Scientist: The target is the anti-sigma factor antagonist from Chlamydiaceae.

Target sequence: MSDIQKEEHGSTTIFHLHGKLDGISSPEVQENISQSLAAGSKNIILDCAHLDYMSSAGIRVLLQSYHQVGQHSGKIVLTTVPKTIEQTLYVTGFLSYFKIFNTVDEAIQTLNKDGD

Starting minibinder: SIFDEIRELFRKIKGASEEELKALYQQVKELAKGSEGYTPEFRERVIEAAAESDLSVPVLVELRKVLLQ

Here is the predicted structure of the unmutated complex.
């Protein structure tokens, strides 16, 4: 079972996260995001629908990706964020860094309107 | 650099007892206040560096409280 599945939609890359985003899974997730940005992706969607847990290592991945995407003048957004993940971001003060959508389709539609 | 010194304090925080943590958080604050400006943006960079140093969620919460005081 893979911790990450990837889809492309125009200049937007979607990563479907499963299980845990922790010290074990985080290096692969970060490498995949970095490779997509280097390959020309402008926007990143992180689909959190099946993400059960996020440690401080997961927060690090989100912050590094946030800054990396910003260096490419793109956007990184989260979709379908479980309450426990949202609470972790809230209590650490990083929730406001990310726009959150209810679904991947909603995020794609919004990102398409901002980009051409 | 100032962030090298701050990261050294983060390493001490990882190994610290509960009794030592209060003083260490204050040392981070005092070191950060000695920089070019103690702006909201600079405080945020300090907290980001703490997260990037794998400090636990409870530590991140307490450090943010101390920096905002």
């Amino acid at each position: 079972m893979s911790d990450i599945q990837k889809e492309e939609h125009g200049s937007t890359t979607i990563f479907h996260l499963h299980g845990k985003l922790d010290g074990i899974s985080s290096p692969e997730v970060q490498e995949n995001i970095s490779q997509s940005l280097a390959a020309g992706s402008k926007n990143i969607i992180l689909d959190c629908a099946h993400l059960d847990y996020m440690s401080s290592a997961g927060i690090r991945v989100l912050l590094q990706s946030y800054h990396q995407v910003g260096q490419h003048s793109g956007k990184i957004v989260l979709t379908t964020v479980p309450k426990t993940i949202e609470q972790t971001l809230y209590v650490t003060g990083f929730l406001s860094y990310f726009k959150i959508f209810n679904t991947v389709d909603e995020a794609i539609q919004t990102l398409n309107k901002d980009g051409d | 650099s100032i962030f090298d010194e701050i990261r050294e304090l983060f390493r001490k925080i990882k190994g610290a007892s509960e009794e030592e943590l209060k003083a260490l958080y204050q040392q981070v604050k005092e070191l950060a206040k000695g920089s070019e400006g103690y702006t909201p943006e600079f405080r945020e960079r300090v907290i980001e560096a703490a997260a990037e140093s794998d400090l636990s969620v409870p530590v991140l919460v307490e450090l943010r409280k101390v920096l905002l005081q």

All structures and effects discussed here are model predictions, untested by experiment.

What does E44T+I47V+L55S do to the binder?

Colleague: It is predicted to impair binding severely. In binder helix 3, Glu44 hydrogen-bonds to target Tyr97 and Ile47 rests against target Phe94, while the binder's loop residue Leu55 grazes target Ser56. With all three shortened, the mutant has no reliable placement on the target, and no single substitution can be blamed.

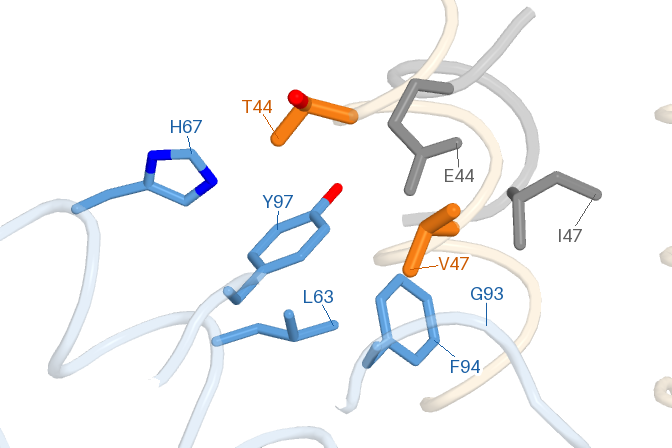
I47V and E44T are overlaid on the earlier pose near target Phe94 and Tyr97, with old side chains gray, new ones orange and target residues blue. The close-ups each come from a single predicted structure, whose polar contacts are dashed; a bond that most other predictions lack is treated as absent in the text.

Scientist: And D54Y, in the loop between binder helices 3 and 4?

Colleague: Computed binding goes down sharply. Binder Asp54 forms a salt bridge with target Arg60. Tyrosine removes the negative charge and adds a bulky ring, either of which may explain why no convincing complex emerges.

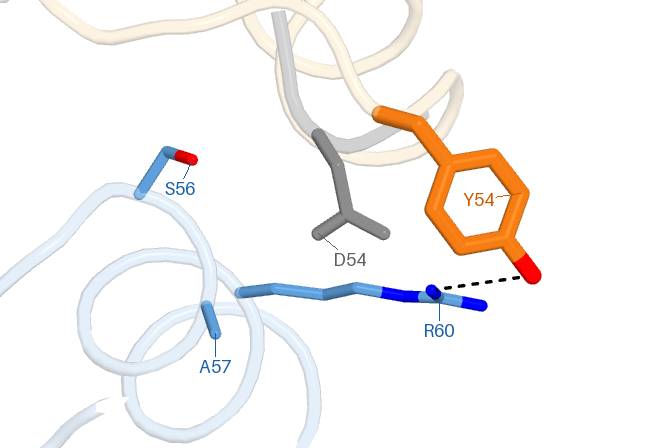
D54Y is shown with target Ser56, Ala57 and Arg60.

Scientist: What about E48L+D54Y?

Colleague: That is far inferior by the score. Glu48, in binder helix 3, lies against target Leu63 and Phe94 and hydrogen-bonds to target His67 and Tyr97. Leucine cannot make those bonds, and the binding mode becomes uncertain. D54Y does that alone, however, so leucine's share is unknown.

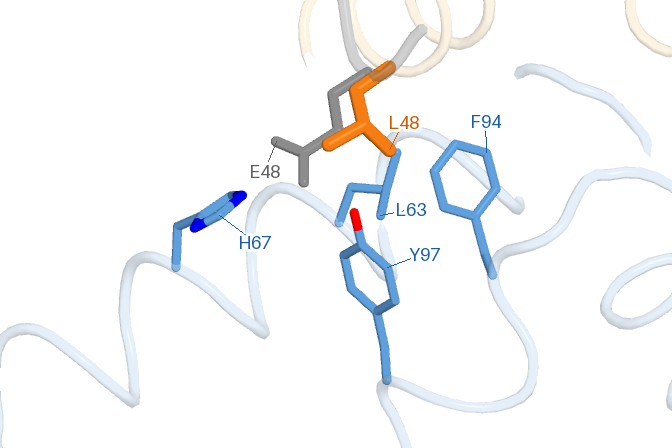
E48L is overlaid on the earlier pose beside target Leu63, His67, Phe94 and Tyr97.

Scientist: How does A51V+V57I fare, in helices 3 and 4?

Colleague: It is predicted to improve binding and becomes the parent sequence. Binder Ala51 scarcely reaches the target, whereas valine sits against target Ile59, Arg60, Leu63 and Phe94. At binder position 57, isoleucine keeps valine's contact with target Thr92 and adds target Ser55, Ser56 and Ile59. Slightly larger nonpolar side chains probably fill this largely hydrophobic surface better, though their contributions are not separated. Binder Glu52 also gains a hydrogen bond to target Gln64.

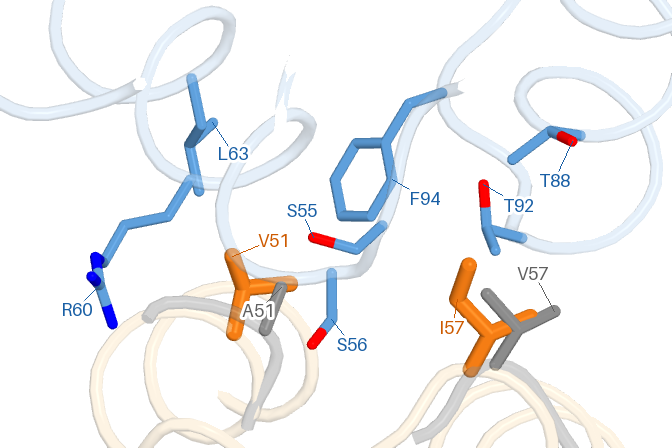
A51V and V57I are shown with target Ser55, Ser56, Arg60, Leu63, Thr92 and Phe94.

Scientist: What happens with L55A+S56Q in the binder's loop?

Colleague: The pair is computed to be unfavorable. Both old residues only brush target Ser56, and both new ones hydrogen-bond to it, alanine through its backbone. But binder Glu44 and Glu52 lose their hydrogen bonds to target Tyr97 and Gln64, respectively, which may outweigh the local gain.

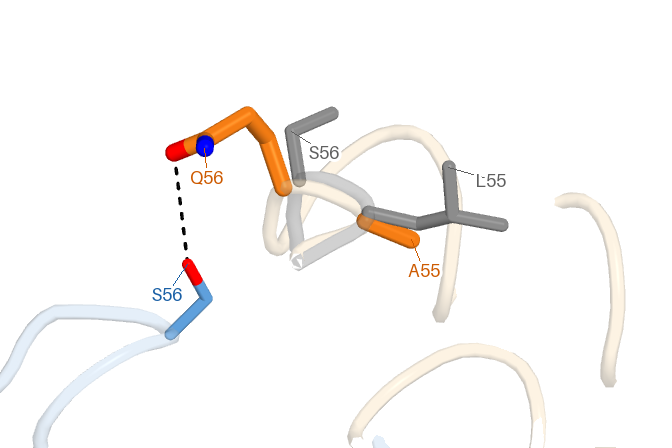
L55A and S56Q appear beside target Ser56.

Scientist: And E5R+D54E+E62N?

Colleague: Computed binding goes up, and all three substitutions enter the parent sequence. Binder Glu54 keeps the salt bridge that aspartate makes with target Arg60, and binder Glu52 now forms one with that arginine too. The longer side chain may let both acids gather around the positive charge. Binder positions 5 and 62, in helices 1 and 4, have no lasting target contact before or after, but could contribute indirectly.

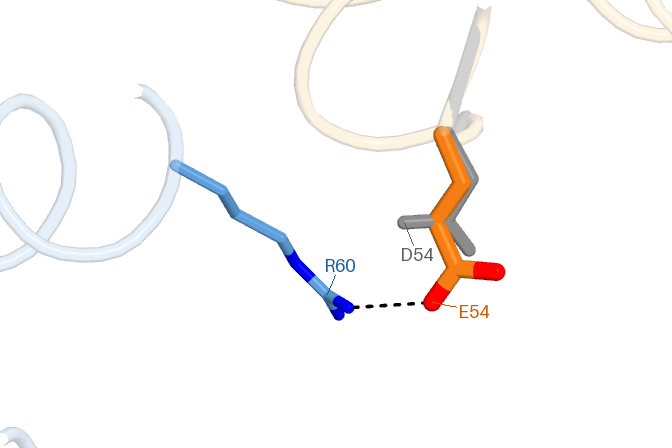
D54E is shown with target Arg60.

Scientist: How does I2L+V51A+E54D compare with that parent sequence?

Colleague: It is inferior by the score. Of valine's packing partners, binder Ala51 retains only target Phe94. Binder Asp54 hardly reaches target Arg60, and binder Glu52 loses its bonds to target Arg60 and Gln64. Thinner packing and lost charge pairing are both plausible causes. Binder position 2, in helix 1, makes no consistent target contact either way.

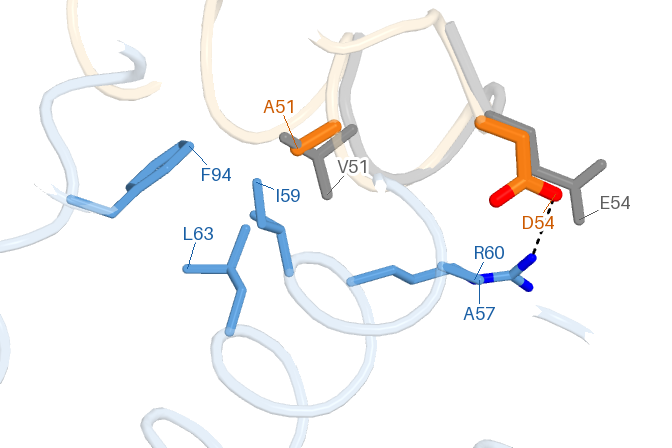
V51A and E54D appear among target Ile59, Arg60, Leu63 and Phe94.

Scientist: What does L60A do in helix 4?

Colleague: It is predicted to diminish binding greatly. Binder Leu60 only skims target Ser56 here, so losing that contact explains little. The leucine may instead brace the binder's helices, which would fit the loss of bonds elsewhere, from binder Glu44 to target Tyr97 and from binder Glu52 to target Arg60 and Gln64.

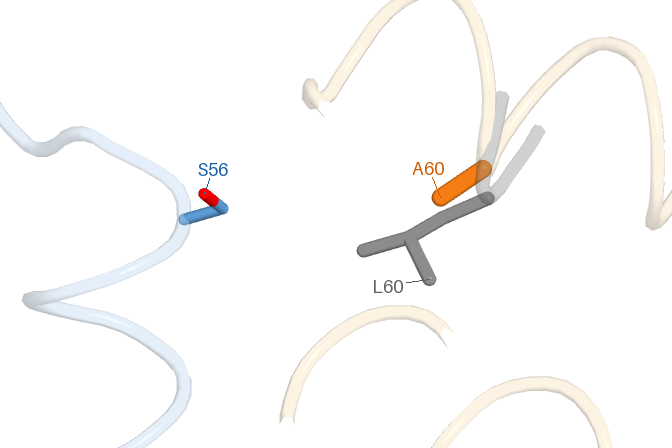
L60A is shown near target Ser56.

Scientist: And E48F, in helix 3?

Colleague: It is computed to be strongly unfavorable. Phenylalanine lies against target Leu63, His67, Phe94 and Tyr97, but cannot reproduce the hydrogen bonds from binder Glu48 to that histidine and tyrosine. Broader packing apparently does not compensate for depriving those polar groups of their partner.

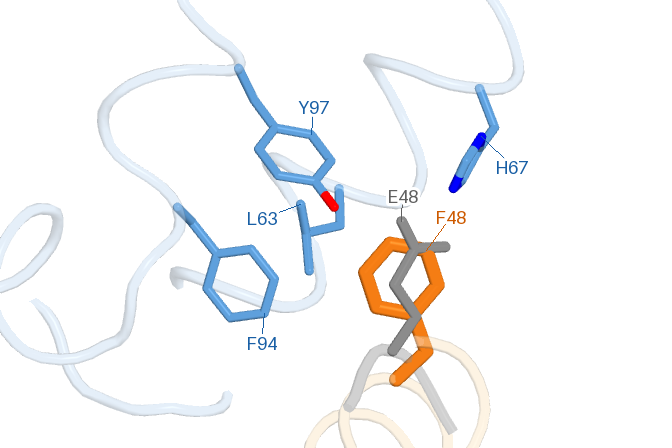
E48F appears with target Leu63, His67, Phe94 and Tyr97.

Scientist: What about a small polar residue there, E48S?

Colleague: Computed binding goes down steeply. Serine makes only glancing contact with target Leu63 and neither of glutamate's hydrogen bonds. Polarity alone seems insufficient without the length, and perhaps the charge, to engage target His67 and Tyr97.

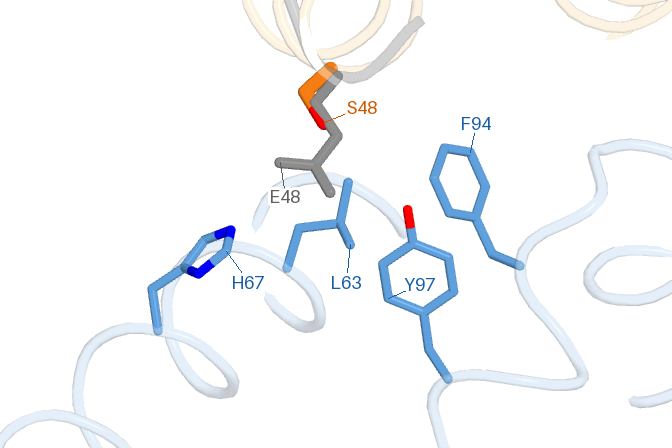
E48S is shown beside target Leu63, His67, Phe94 and Tyr97.

Scientist: How does R64W, in helix 4, turn out?

Colleague: The mutant is far inferior by the score. Binder Arg64 hydrogen-bonds to the backbone of target Thr92 and rests on target Gly93, where a helix gives way to a loop. A rigid indole probably cannot fit there as flexible arginine does, but the mutant's placement is too uncertain to tell.

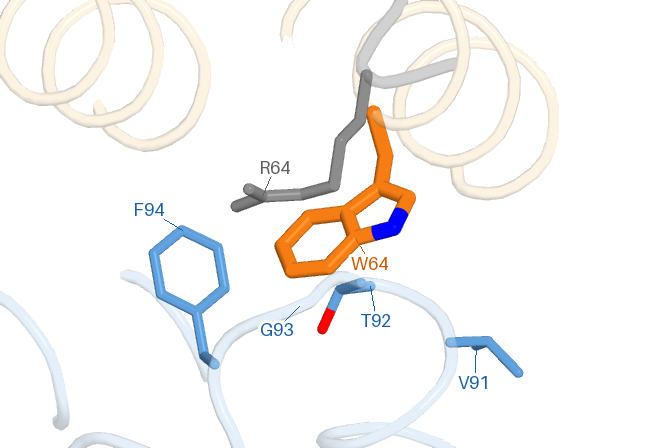
R64W is overlaid on the earlier pose near target Val91, Thr92, Gly93 and Phe94.

Scientist: And E48I+V51L+S56H?

Colleague: That combination is predicted to impair binding. Binder Ile48 contacts target Leu63 and Phe94 but gives up the hydrogen bonds to target His67 and Tyr97. Binder Leu51 trades target Leu63 for target Ser56 and adds a backbone hydrogen bond to target Arg60, while binder Glu52 loses its polar links. Binder His56, like the serine before it, stays peripheral. The lost bonds are a likely cause, though the substitutions cannot be disentangled.

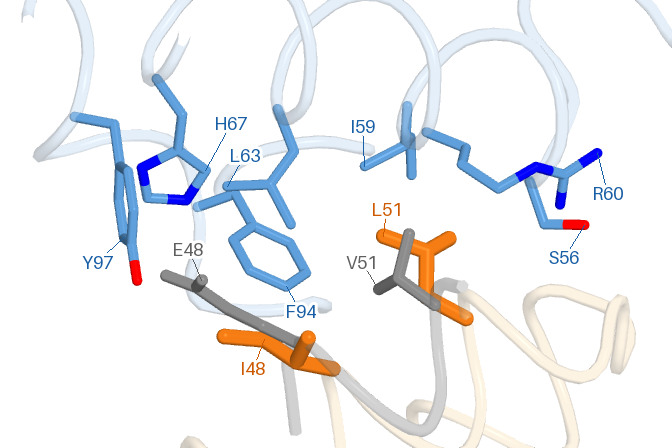
V51L and E48I appear with target Ser56, Arg60, Leu63, His67, Phe94 and Tyr97.

Scientist: What is the effect of I47M, in helix 3?

Colleague: It is predicted to boost binding and joins the parent sequence. Its own contacts do not explain this: isoleucine sits against target Phe94, whereas methionine only grazes target Thr92 and Phe94. Binder Leu60 and Arg64 now settle against target Thr92, while binder Val61 leaves it and binder Glu44 loses its hydrogen bond to target Tyr97. The benefit may come from a small repositioning of the helices.

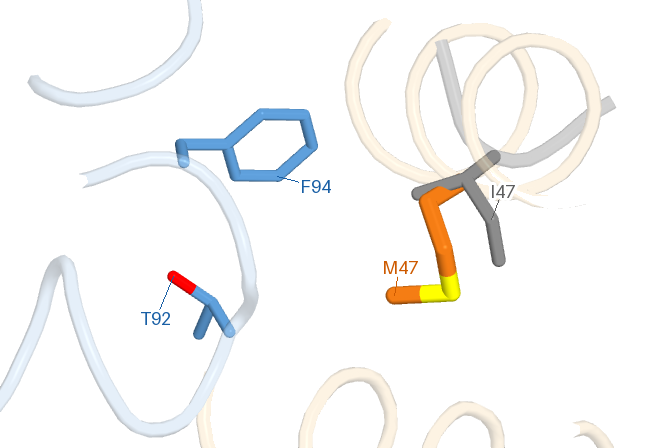
I47M is shown with target Thr92 and Phe94.

Scientist: What about reversing a charge in helix 4 with R64D?

Colleague: It is computed to be highly unfavorable. Binder Arg64 lies along target Thr92 and Gly93, and with aspartate there is no dependable bound arrangement. A short acid probably lacks the reach, and would be a poor partner for backbone carbonyls at the end of the target helix.

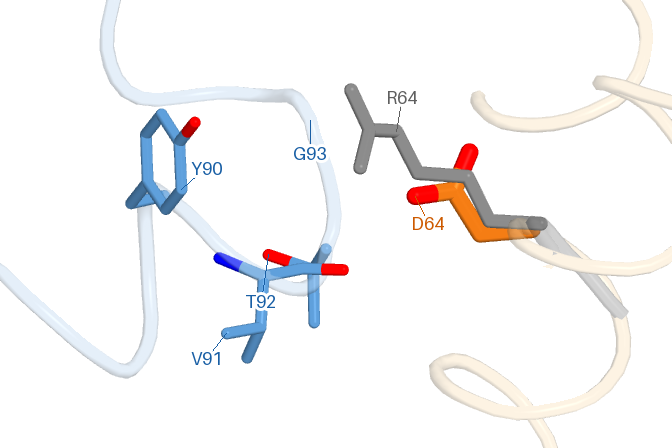
R64D is overlaid on the earlier pose beside target Tyr90, Val91, Thr92 and Gly93.

Scientist: And reversing one in helix 2 with K22E?

Colleague: Computed binding is essentially unchanged, and the parent sequence keeps its lysine. Neither residue makes steady contact with the target, which presumably explains the tolerance.

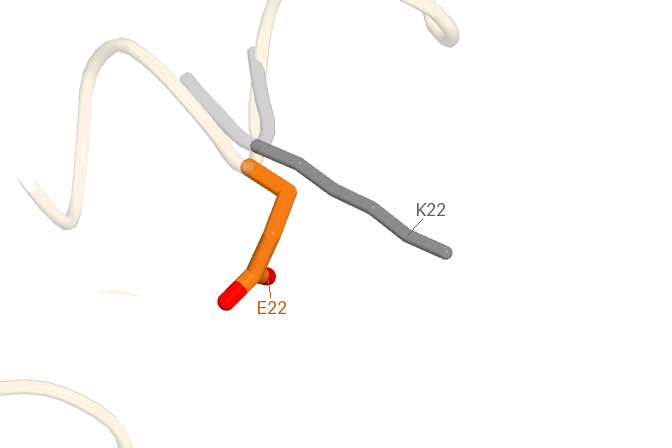
K22E is shown with no target residue close enough to draw.

Scientist: How does A32V+V51A+E54D do?

Colleague: It is predicted to diminish binding. Binder position 32, in helix 2, has no regular target contact with either residue. This time binder Asp54 keeps the salt bridge to target Arg60, but binder Ala51 again retains only target Phe94, and binder Glu52 again loses its bonds to target Arg60 and Gln64. The repetition suggests that binder Val51, Glu54 or both help organize this region.

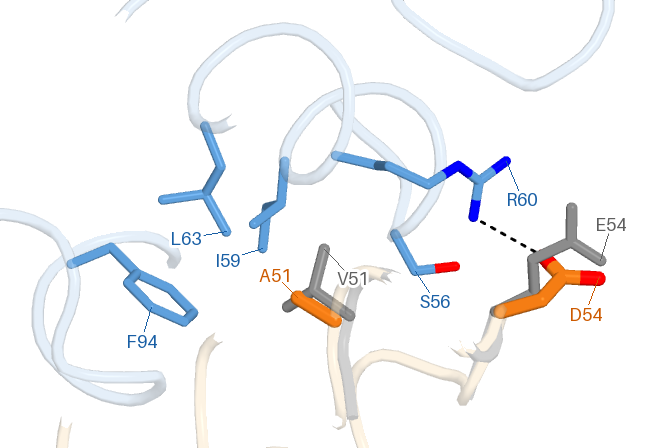
V51A and E54D appear near target Ser56, Ile59, Arg60, Leu63 and Phe94.

Scientist: And E52L+E54K+L55F, where helix 3 meets the loop?

Colleague: Computed binding goes down. Binder Leu52 contacts target Arg60, Leu63 and Gln64, and binder Lys54 lies against that arginine, but both salt bridges and the hydrogen bond to the glutamine are gone. Binder Phe55 preserves leucine's backbone hydrogen bond to target Ser56. Removing two acids and placing a positive charge beside arginine is the likeliest explanation.

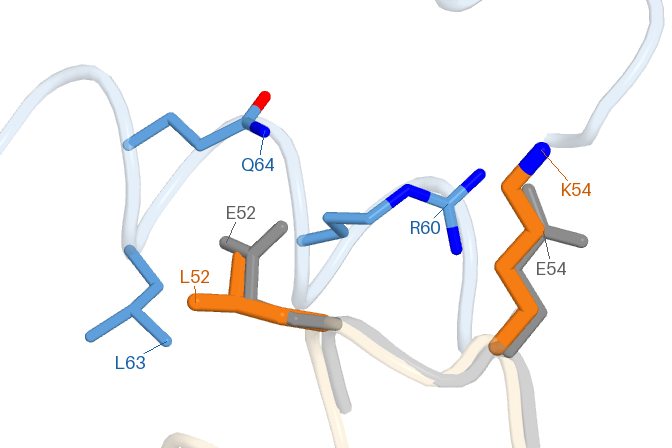
E52L and E54K are shown with target Arg60, Leu63 and Gln64.

Scientist: Which design ranks highest overall?

Colleague: The one carrying E5R+I47M+A51V+D54E+V57I+E62N, which is far superior to the starting binder by the score.

Its sequence: SIFDRIRELFRKIKGASEEELKALYQQVKELAKGSEGYTPEFRERVMEAAVESELSIPVLVNLRKVLLQ

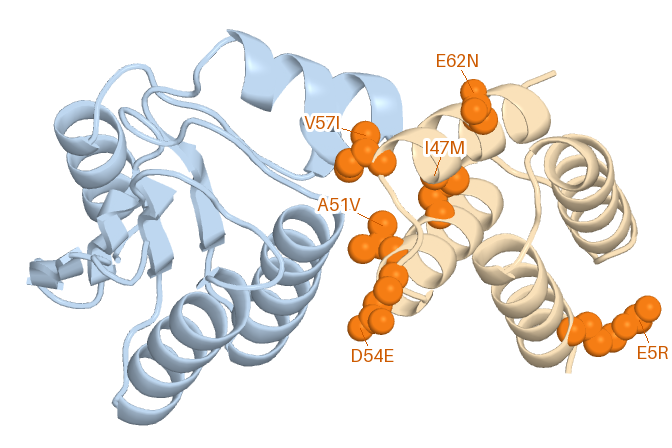
The whole final complex is shown with the target pale blue, the binder pale orange and side chains that differ from the start as orange spheres.

Scientist: So what does this target want from a binder?

Colleague: The predictions favor a nonpolar center bordered by long polar side chains. Binder Val51 and Ile57 together cover target Ile59, Leu63, Thr92 and Phe94, with binder Leu60 and Val61 against target Thr92 and Val91. Methionine is preferred to isoleucine at binder position 47, apparently for indirect reasons.

Around that center, they favor glutamate at binder position 48 for target His67 and Tyr97, glutamates at binder positions 52 and 54 for target Arg60, and arginine at binder position 64 for target Thr92 and Gly93.

On the binder, they argue against a hydrophobic or short residue at 48, tyrosine at 54, alanine at 60, and tryptophan or aspartate at 64. Alanine at 51 and removal of both acids at 52 and 54 also look unfavorable, though that evidence comes only from combined substitutions.